# Mutating a nanobody against a YlxP-like protein

The starting design was a 120-residue nanobody (VHH) modelled against a YlxP-like protein from Thermincola. All structures and effects described here came from computer prediction, and real binding may differ.

Target sequence: MFVGICSVDIHIPWARSLKDKRQELKGIIDKLKNRFNVSVAEVAAQDFWQHAVLGISTVSASADLTRQTLQKAVDYIEENANVEVVDFNIEVL

Starting nanobody: EVQLVESGGGLVQAGGSLRLSCAASGFTGPIAEATWYRQAPGKEREWVAAISGSGSTYYADSVKGRFTISRDNSKNTVYLQMNSLKPEDTAVYYCNVGIAIDEDTGEDYWGQGTQVTVSS

Modelled complex:
Amino acid sequence: MFVGICSVDIHIPWARSLKDKRQELKGIIDKLKNRFNVSVAEVAAQDFWQHAVLGISTVSASADLTRQTLQKAVDYIEENANVEVVDFNIEVL
Amino acid sequence: EVQLVESGGGLVQAGGSLRLSCAASGFTGPIAEATWYRQAPGKEREWVAAISGSGSTYYADSVKGRFTISRDNSKNTVYLQMNSLKPEDTAVYYCNVGIAIDEDTGEDYWGQGTQVTVSS
């Protein structure tokens, strides 16, 4: 059993309120959960307008599949034109 | 109307320290969010550090442990304490200040920038 965890640092340069950020993050989180077998939440920077940290986790029988799922989730976020991925970290336990 | 004045830049030897200030005026109410950015010659502007209205802080990995963002609400001023400076920290540093208009809307303002030069 392999558990993957991923943190994603996001910058939202156009956000001018917590509402702006929440609307963008809700869309991203919903799409990630819909496309991938993952659990997703904002885990840090909650009181910032233009910054967010998403936590993503998944489990499978394969370490390679677990890492691939998280990498695909990050790639999906990067392809979203409304946010900028500043950094990410993937760890398979 | 809203004005931001950055100060505290200059020339410093590697390993040295500088304290940048960003004084904001021309508005009512507190600063909702403040961010320091920097731009080196020929490079894109990058964020460096941010401080929220509640005082939470967030740093770019390249400055974590060396830079400290803070604020003084009585003066509407945001600070960046820069320690252990490196030549790669050389840039024009810009302050961005967000001000809430209402719960759903805010505006942000930019300063003119202050030059920081770190010599080896």

Residues are numbered sequentially along each chain, not by an antibody scheme. The nanobody sat around the target loop running from D47 to Q50. CDR1 lay against target F48 and W49, while CDR2 hydrogen-bonded to D47 and reached strand residues D9, H51 and V53. Framework residues also met target H11, Q50 and H51, and CDR3 engaged R16, S17 and K19.

Each mutant was built on, and compared with, the best design so far, called the template.

## CDR2 and CDR3 on either side of the target loop

S56N/Y58K tightened the nanobody's predicted hold on the target. N56 kept the serine's hydrogen bond to target D47 and its contact with F48. K58 gave up the tyrosine's contact with target V53 but still lay against F48 and H51, and it replaced a hydrogen bond to D9 with a salt bridge. That charge pairing was the likelier source of the gain, though neither mutation was tested alone. This mutant became the template.

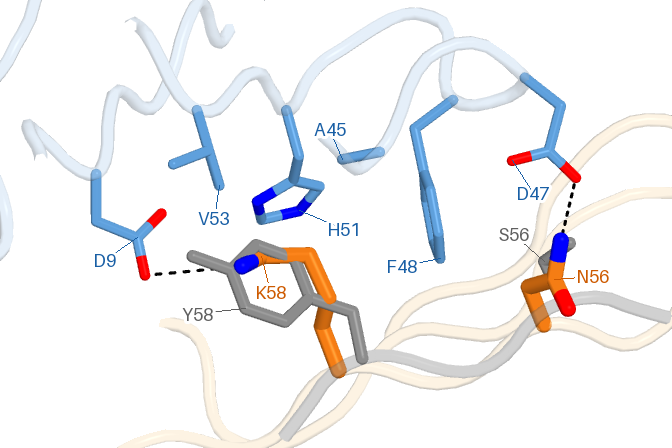
Y58K and S56N near target D9, D47, F48 and H51, with old side chains gray, new ones orange and target residues blue. Throughout, dashed lines are the polar contacts of just the one model drawn; only those that persist from model to model count as bonds in the text.

In CDR3, G98L/T105S increased the computed affinity. Glycine had only grazed target W49, whereas leucine rested against R16, W49 and Q50. S105, like the threonine, made only glancing contact. Filling the space beside the tryptophan with a nonpolar side chain plausibly drove the improvement, and both mutations were carried forward.

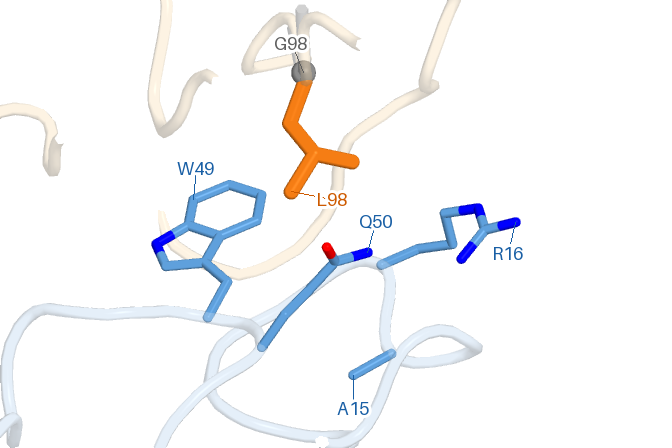
G98L beside target R16, W49 and Q50.

With K58R/L98K, the modelled nanobody appeared to bind far less tightly. R58 preserved the salt bridge to target D9 and also reached A45. K98 lost contact with target R16, whose positive charge may have repelled it, and binder E33 lost its hydrogen bond to the Q50 backbone. The template was retained.

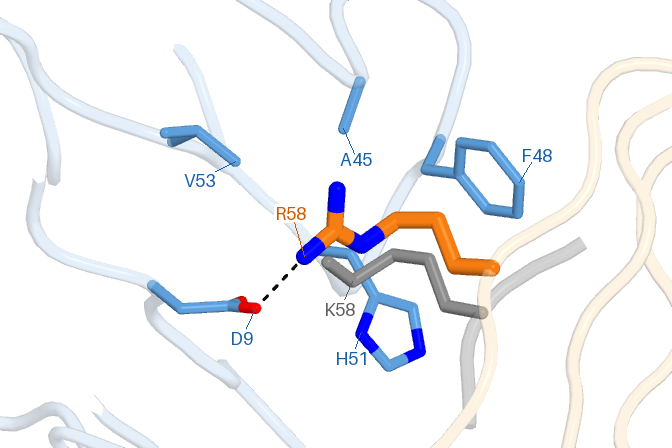
K58R near target D9, A45, F48 and H51.

## CDR1 at target Q50

Predicted affinity went up for T35N. Threonine had scarcely reached target Q50, but asparagine, whose polar group extends farther, formed a hydrogen bond with it. As the only mutation, it could be credited with the gain, probably through that bond. N35 joined the template.

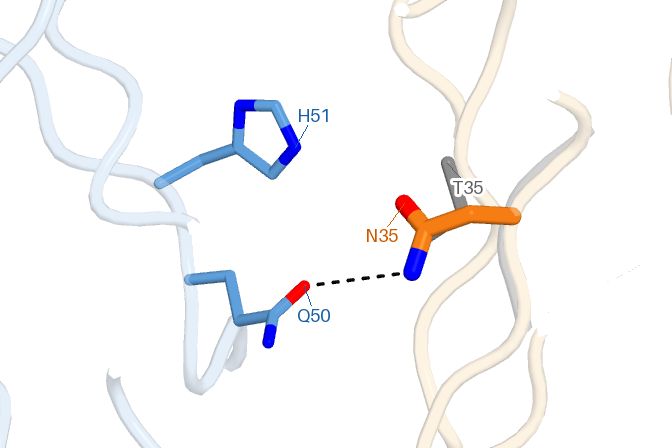
T35N beside target Q50 and H51.

## CDR2 at D47 and CDR3 at R16

Under S52Y/S54T, predicted binding was much worse, and the mutant could not be placed reliably on the target. S52 had hydrogen-bonded to target D47 and nestled against F48, while S54 only brushed D47. A tyrosine ring may have been too large for position 52.

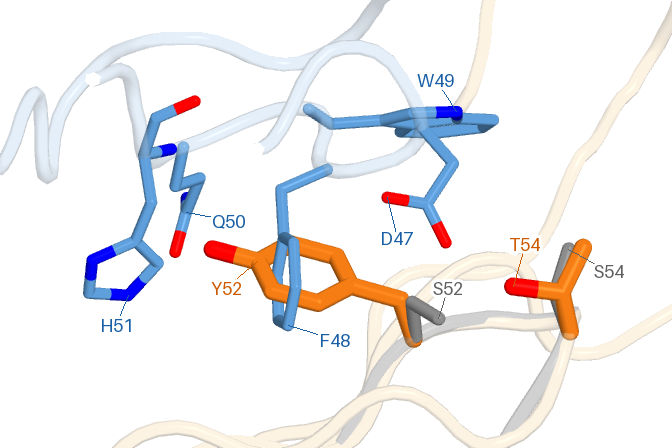
S52Y and S54T, laid onto the template's pose, near target D47 and F48.

A100P/D108E left the modelled hold about as it was. P100 sat more fully against target W49 than alanine had, and E108 kept the aspartate's salt bridge to R16, although binder L98 lost touch with that arginine. Either acid seemed able to serve at 108, but neither mutation was adopted.

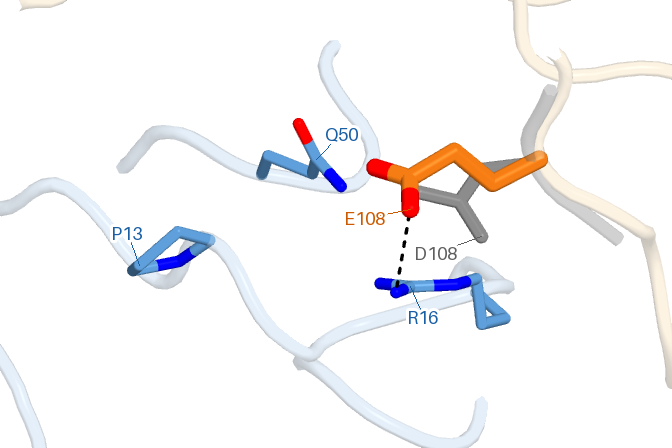
D108E near target P13, R16 and Q50.

## Around target W49 and D47

The L98D/I99Y change sharply decreased the computed affinity and left no trustworthy pose. Aspartate put a charge where leucine had covered target W49, and burying a charge is usually costly. The tyrosine replaced an isoleucine that only skimmed W49, and its share of the loss was unknown.

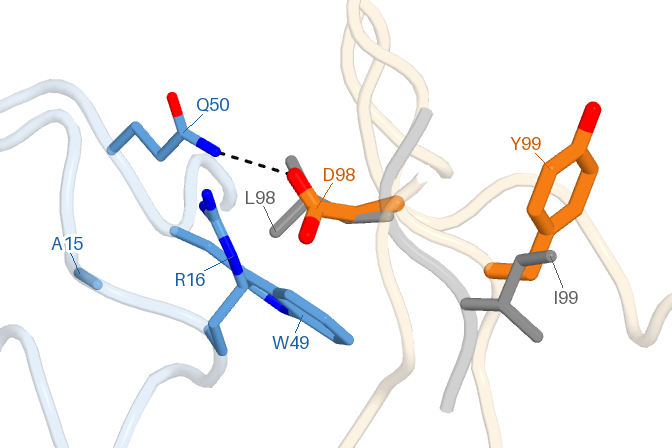
L98D and I99Y near target R16, W49 and Q50.

With A32S/E33M in CDR1, the nanobody was predicted to bind far less tightly. S32 still touched target W49, and M33 lay against F48, W49 and Q50. Methionine, however, could not reproduce the glutamate's hydrogen bonds to the backbone of target W49 and Q50. Leaving those backbone groups without a partner probably cost more than nonpolar contact repaid.

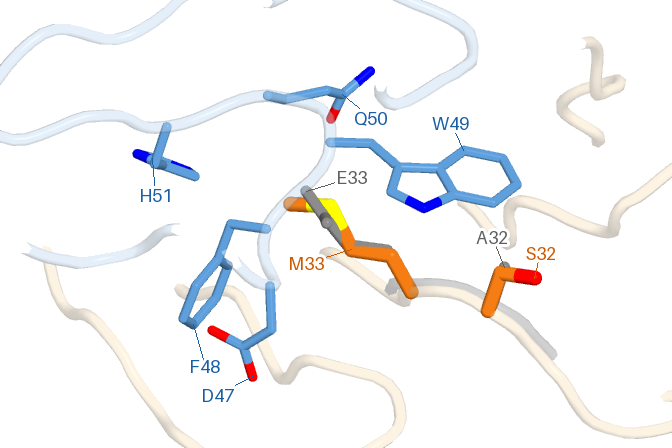
E33M and A32S against target F48, W49 and Q50.

Predicted affinity went down for S54D/N56Y. D54 gained a hydrogen bond to target D47 through its backbone, but also brought a negative charge close to that acid. Y56 lay against target D47 and F48 without the asparagine's hydrogen bond. Repulsion, the missing bond or both could have been responsible.

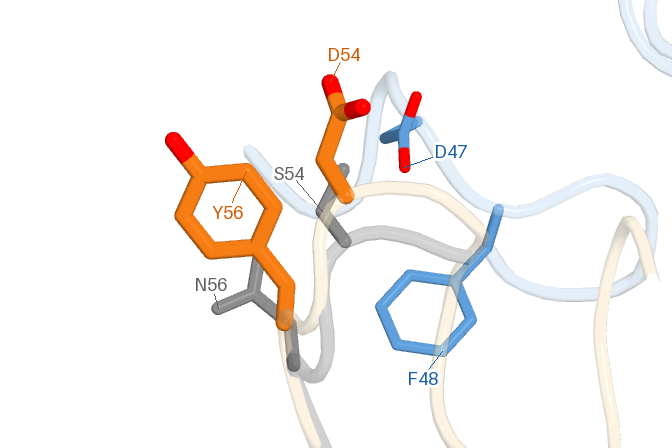
N56Y and S54D beside target D47 and F48.

Under A32V/S52T, modelled binding was much worse. V32 still met target W49, and T52 kept the serine's contacts with D47 and F48. The losses lay elsewhere: binder E33 no longer rested on target W49, L98 left R16, and D104 lost its backbone hydrogen bond to S17. The branched side chains may have nudged the nanobody out of position.

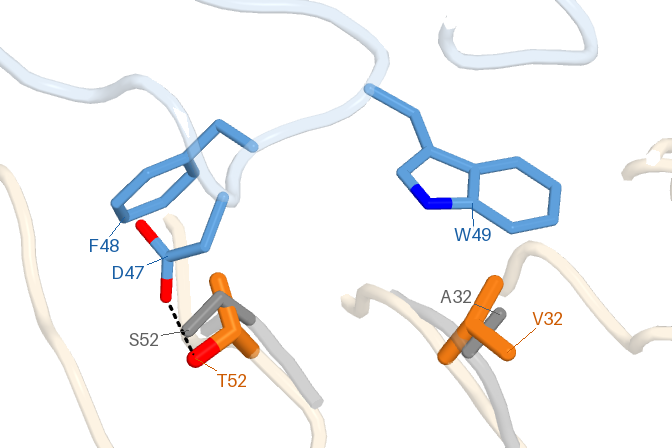
S52T and A32V near target D47, F48 and W49.

## The tip of CDR3 and the face of CDR2

S105Q/G106T left the predicted hold essentially unchanged. Q105 remained peripheral. T106 kept the glycine's backbone hydrogen bond with target R16, added another to that residue's backbone and touched W49. Binder K64 also gained a salt bridge to target D87, but other contacts lapsed, including the bond from binder D104 to S17. Gains and losses apparently cancelled, and the template stood.

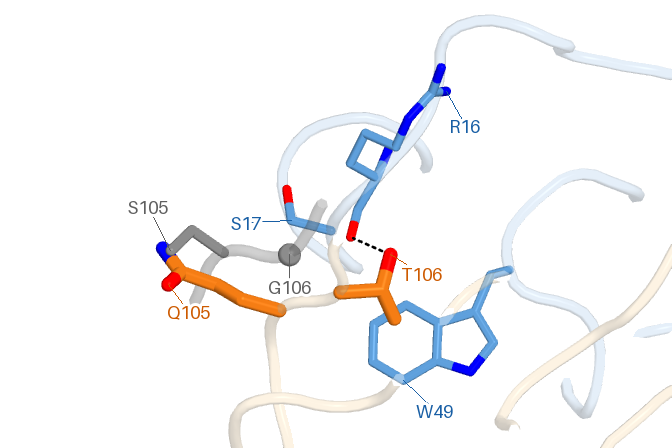
G106T and S105Q near target R16, S17 and W49.

The A50Y/S105N change greatly decreased the predicted affinity, and no dependable pose emerged. Binder A50 had fitted against target F48 and H51, probably leaving no room for an aromatic ring. Position 105 had accepted threonine, serine and glutamine, which made asparagine the less likely cause.

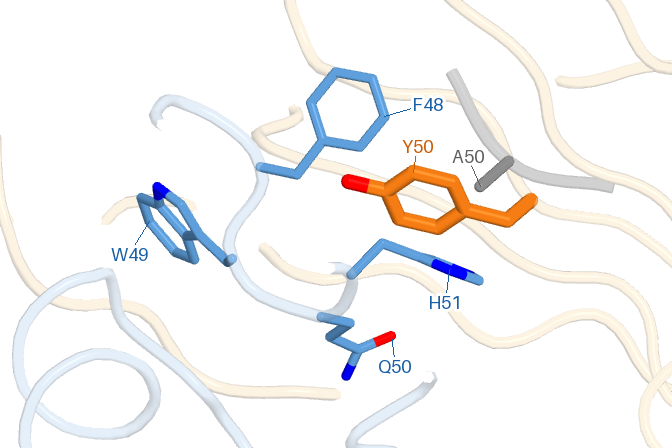
A50Y against target F48, Q50 and H51.

With K58R/L98A, the nanobody appeared to bind far less tightly in the model. R58 again paired with target D9, while the short A98 touched W49 but no longer R16 or Q50. New hydrogen bonds from binder N35 and Y37 to target H51 and H11 did not compensate. Lost packing at 98 was a plausible cause, but K58R was never tested alone and may have contributed.

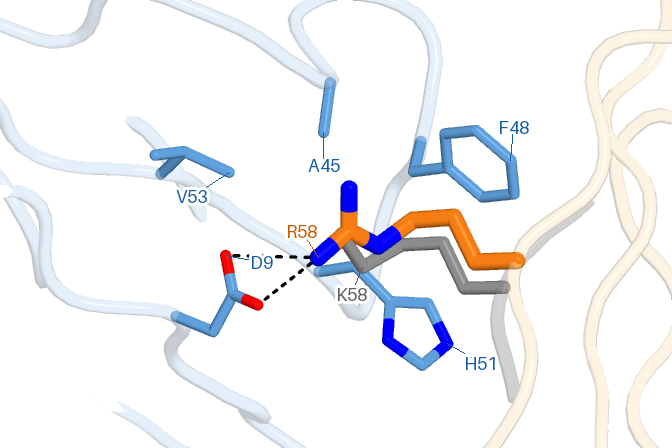
K58R near target D9, F48, H51 and V53.

## The rim of the interface

Predicted affinity stayed about the same for G53E. Neither residue made lasting contact with the target, so this CDR2 position probably faced solvent. The template kept its glycine.

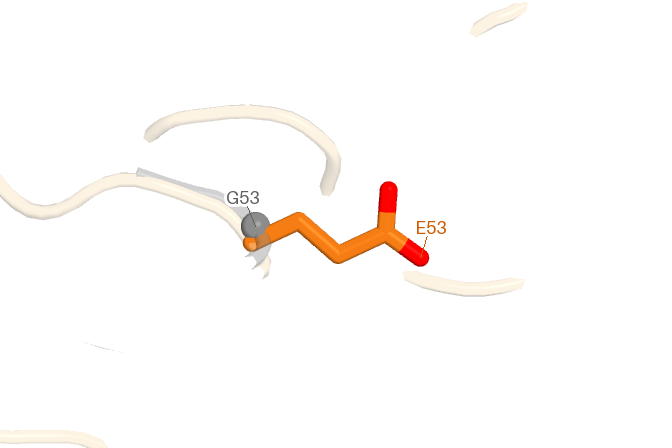
G53E, with no target residue close enough to be drawn.

Under I99V/D104Y, computed binding was much worse. V99 lost the isoleucine's light touch on target W49. Y104 kept the backbone hydrogen bond to target S17 but no longer lay against K19. Removing an acid from beside that lysine may have mattered, though the contacts only partly explained so large a drop.

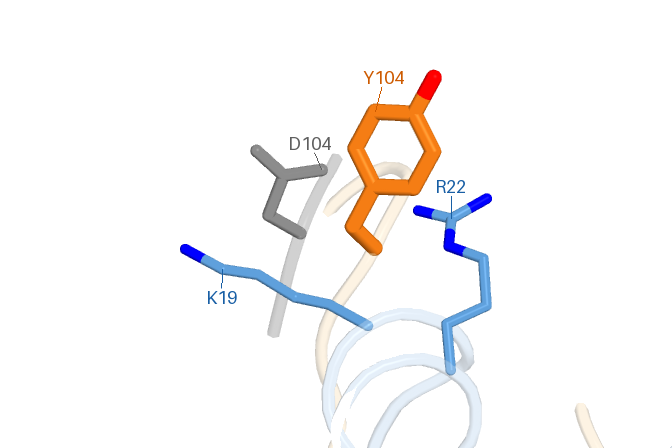
D104Y near target K19 and R22.

## Back to the target loop and R16

A32T/A50Y greatly loosened the predicted hold, and the model found no convincing placement. The original alanines had sat against target W49, and against F48 and H51, respectively. Both mutants carrying Y50 had now fared badly, as had every mutant enlarging A32. Crowding could explain this, though neither position was changed alone.

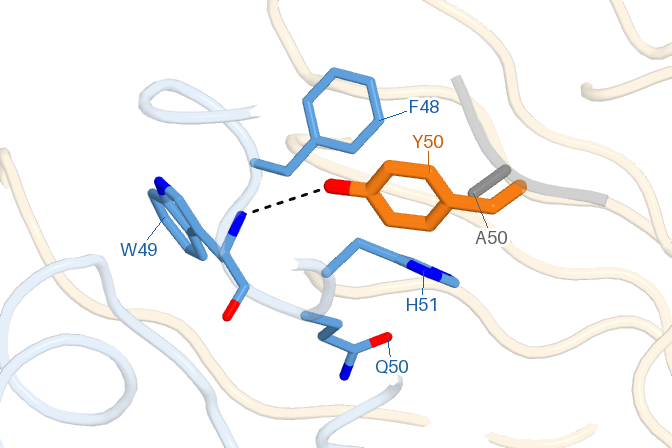
A50Y near target F48, W49 and H51.

The S52T/G106D change sharply decreased the modelled affinity, again leaving the pose uncertain. Position 106 had tolerated threonine, so glycine was not essential, but an acid beside the backbone of target R16 may have fitted poorly. S52T had also appeared in an earlier large loss, suggesting little spare room against target D47 and F48.

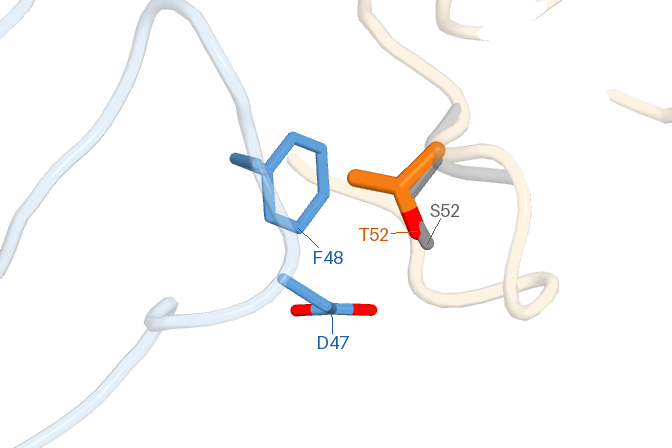
S52T, laid onto the template's pose, beside target D47 and F48.

With S54L/L98Q, the nanobody was predicted to bind less tightly. L54 pressed a nonpolar side chain against the charged target D47, which serine had hardly touched. Q98 kept contact with target W49 and Q50 but lost R16. Both may have suited their surroundings less well than the residues they replaced.

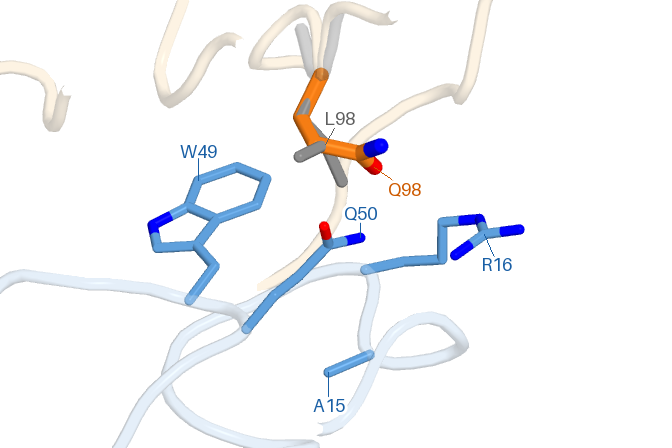
L98Q beside target R16, W49 and Q50.

## The whole interface

The best design carried T35N/S56N/Y58K/G98L/T105S. Its predicted binding was far better than that of the starting nanobody, although confidence in the modelled interface was only moderate.

Final nanobody: EVQLVESGGGLVQAGGSLRLSCAASGFTGPIAEANWYRQAPGKEREWVAAISGSGNTKYADSVKGRFTISRDNSKNTVYLQMNSLKPEDTAVYYCNVLIAIDEDSGEDYWGQGTQVTVSS

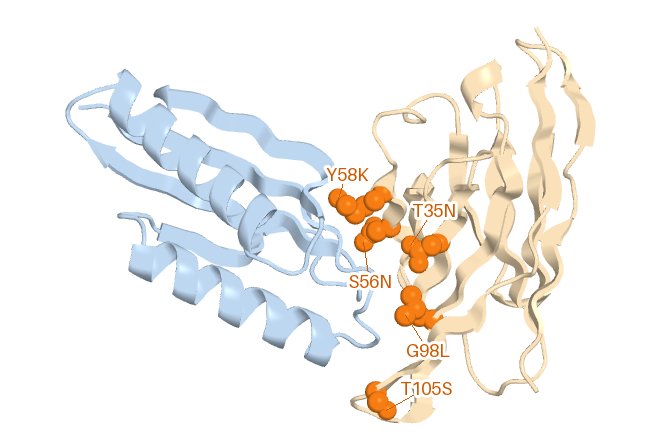
The final complex, with the target pale blue, the nanobody pale orange and side chains that differ from the start as orange spheres.

The predictions favored a close fit around the target loop from D47 to Q50. That meant small residues at binder positions 32, 50 and 52, and leucine at 98 against target W49. Hydrogen bonds completed the fit: S52 and N56 to target D47, E33 to the backbone of W49 and Q50, and N35 to Q50. Farther out, the predictions favored complementary charges, with K58 at target D9, an acid at 108 for R16, and D104 beside K19. Positions 53, 100 and 105 looked more permissive.

Because most mutations came in pairs, the warnings were inferences. The predictions disfavored added bulk at binder positions 32, 50 and 52, a short, polar or charged residue at 98, an acid or leucine at 54 beside target D47, and nonpolar or aromatic replacements for E33, N56 and D104.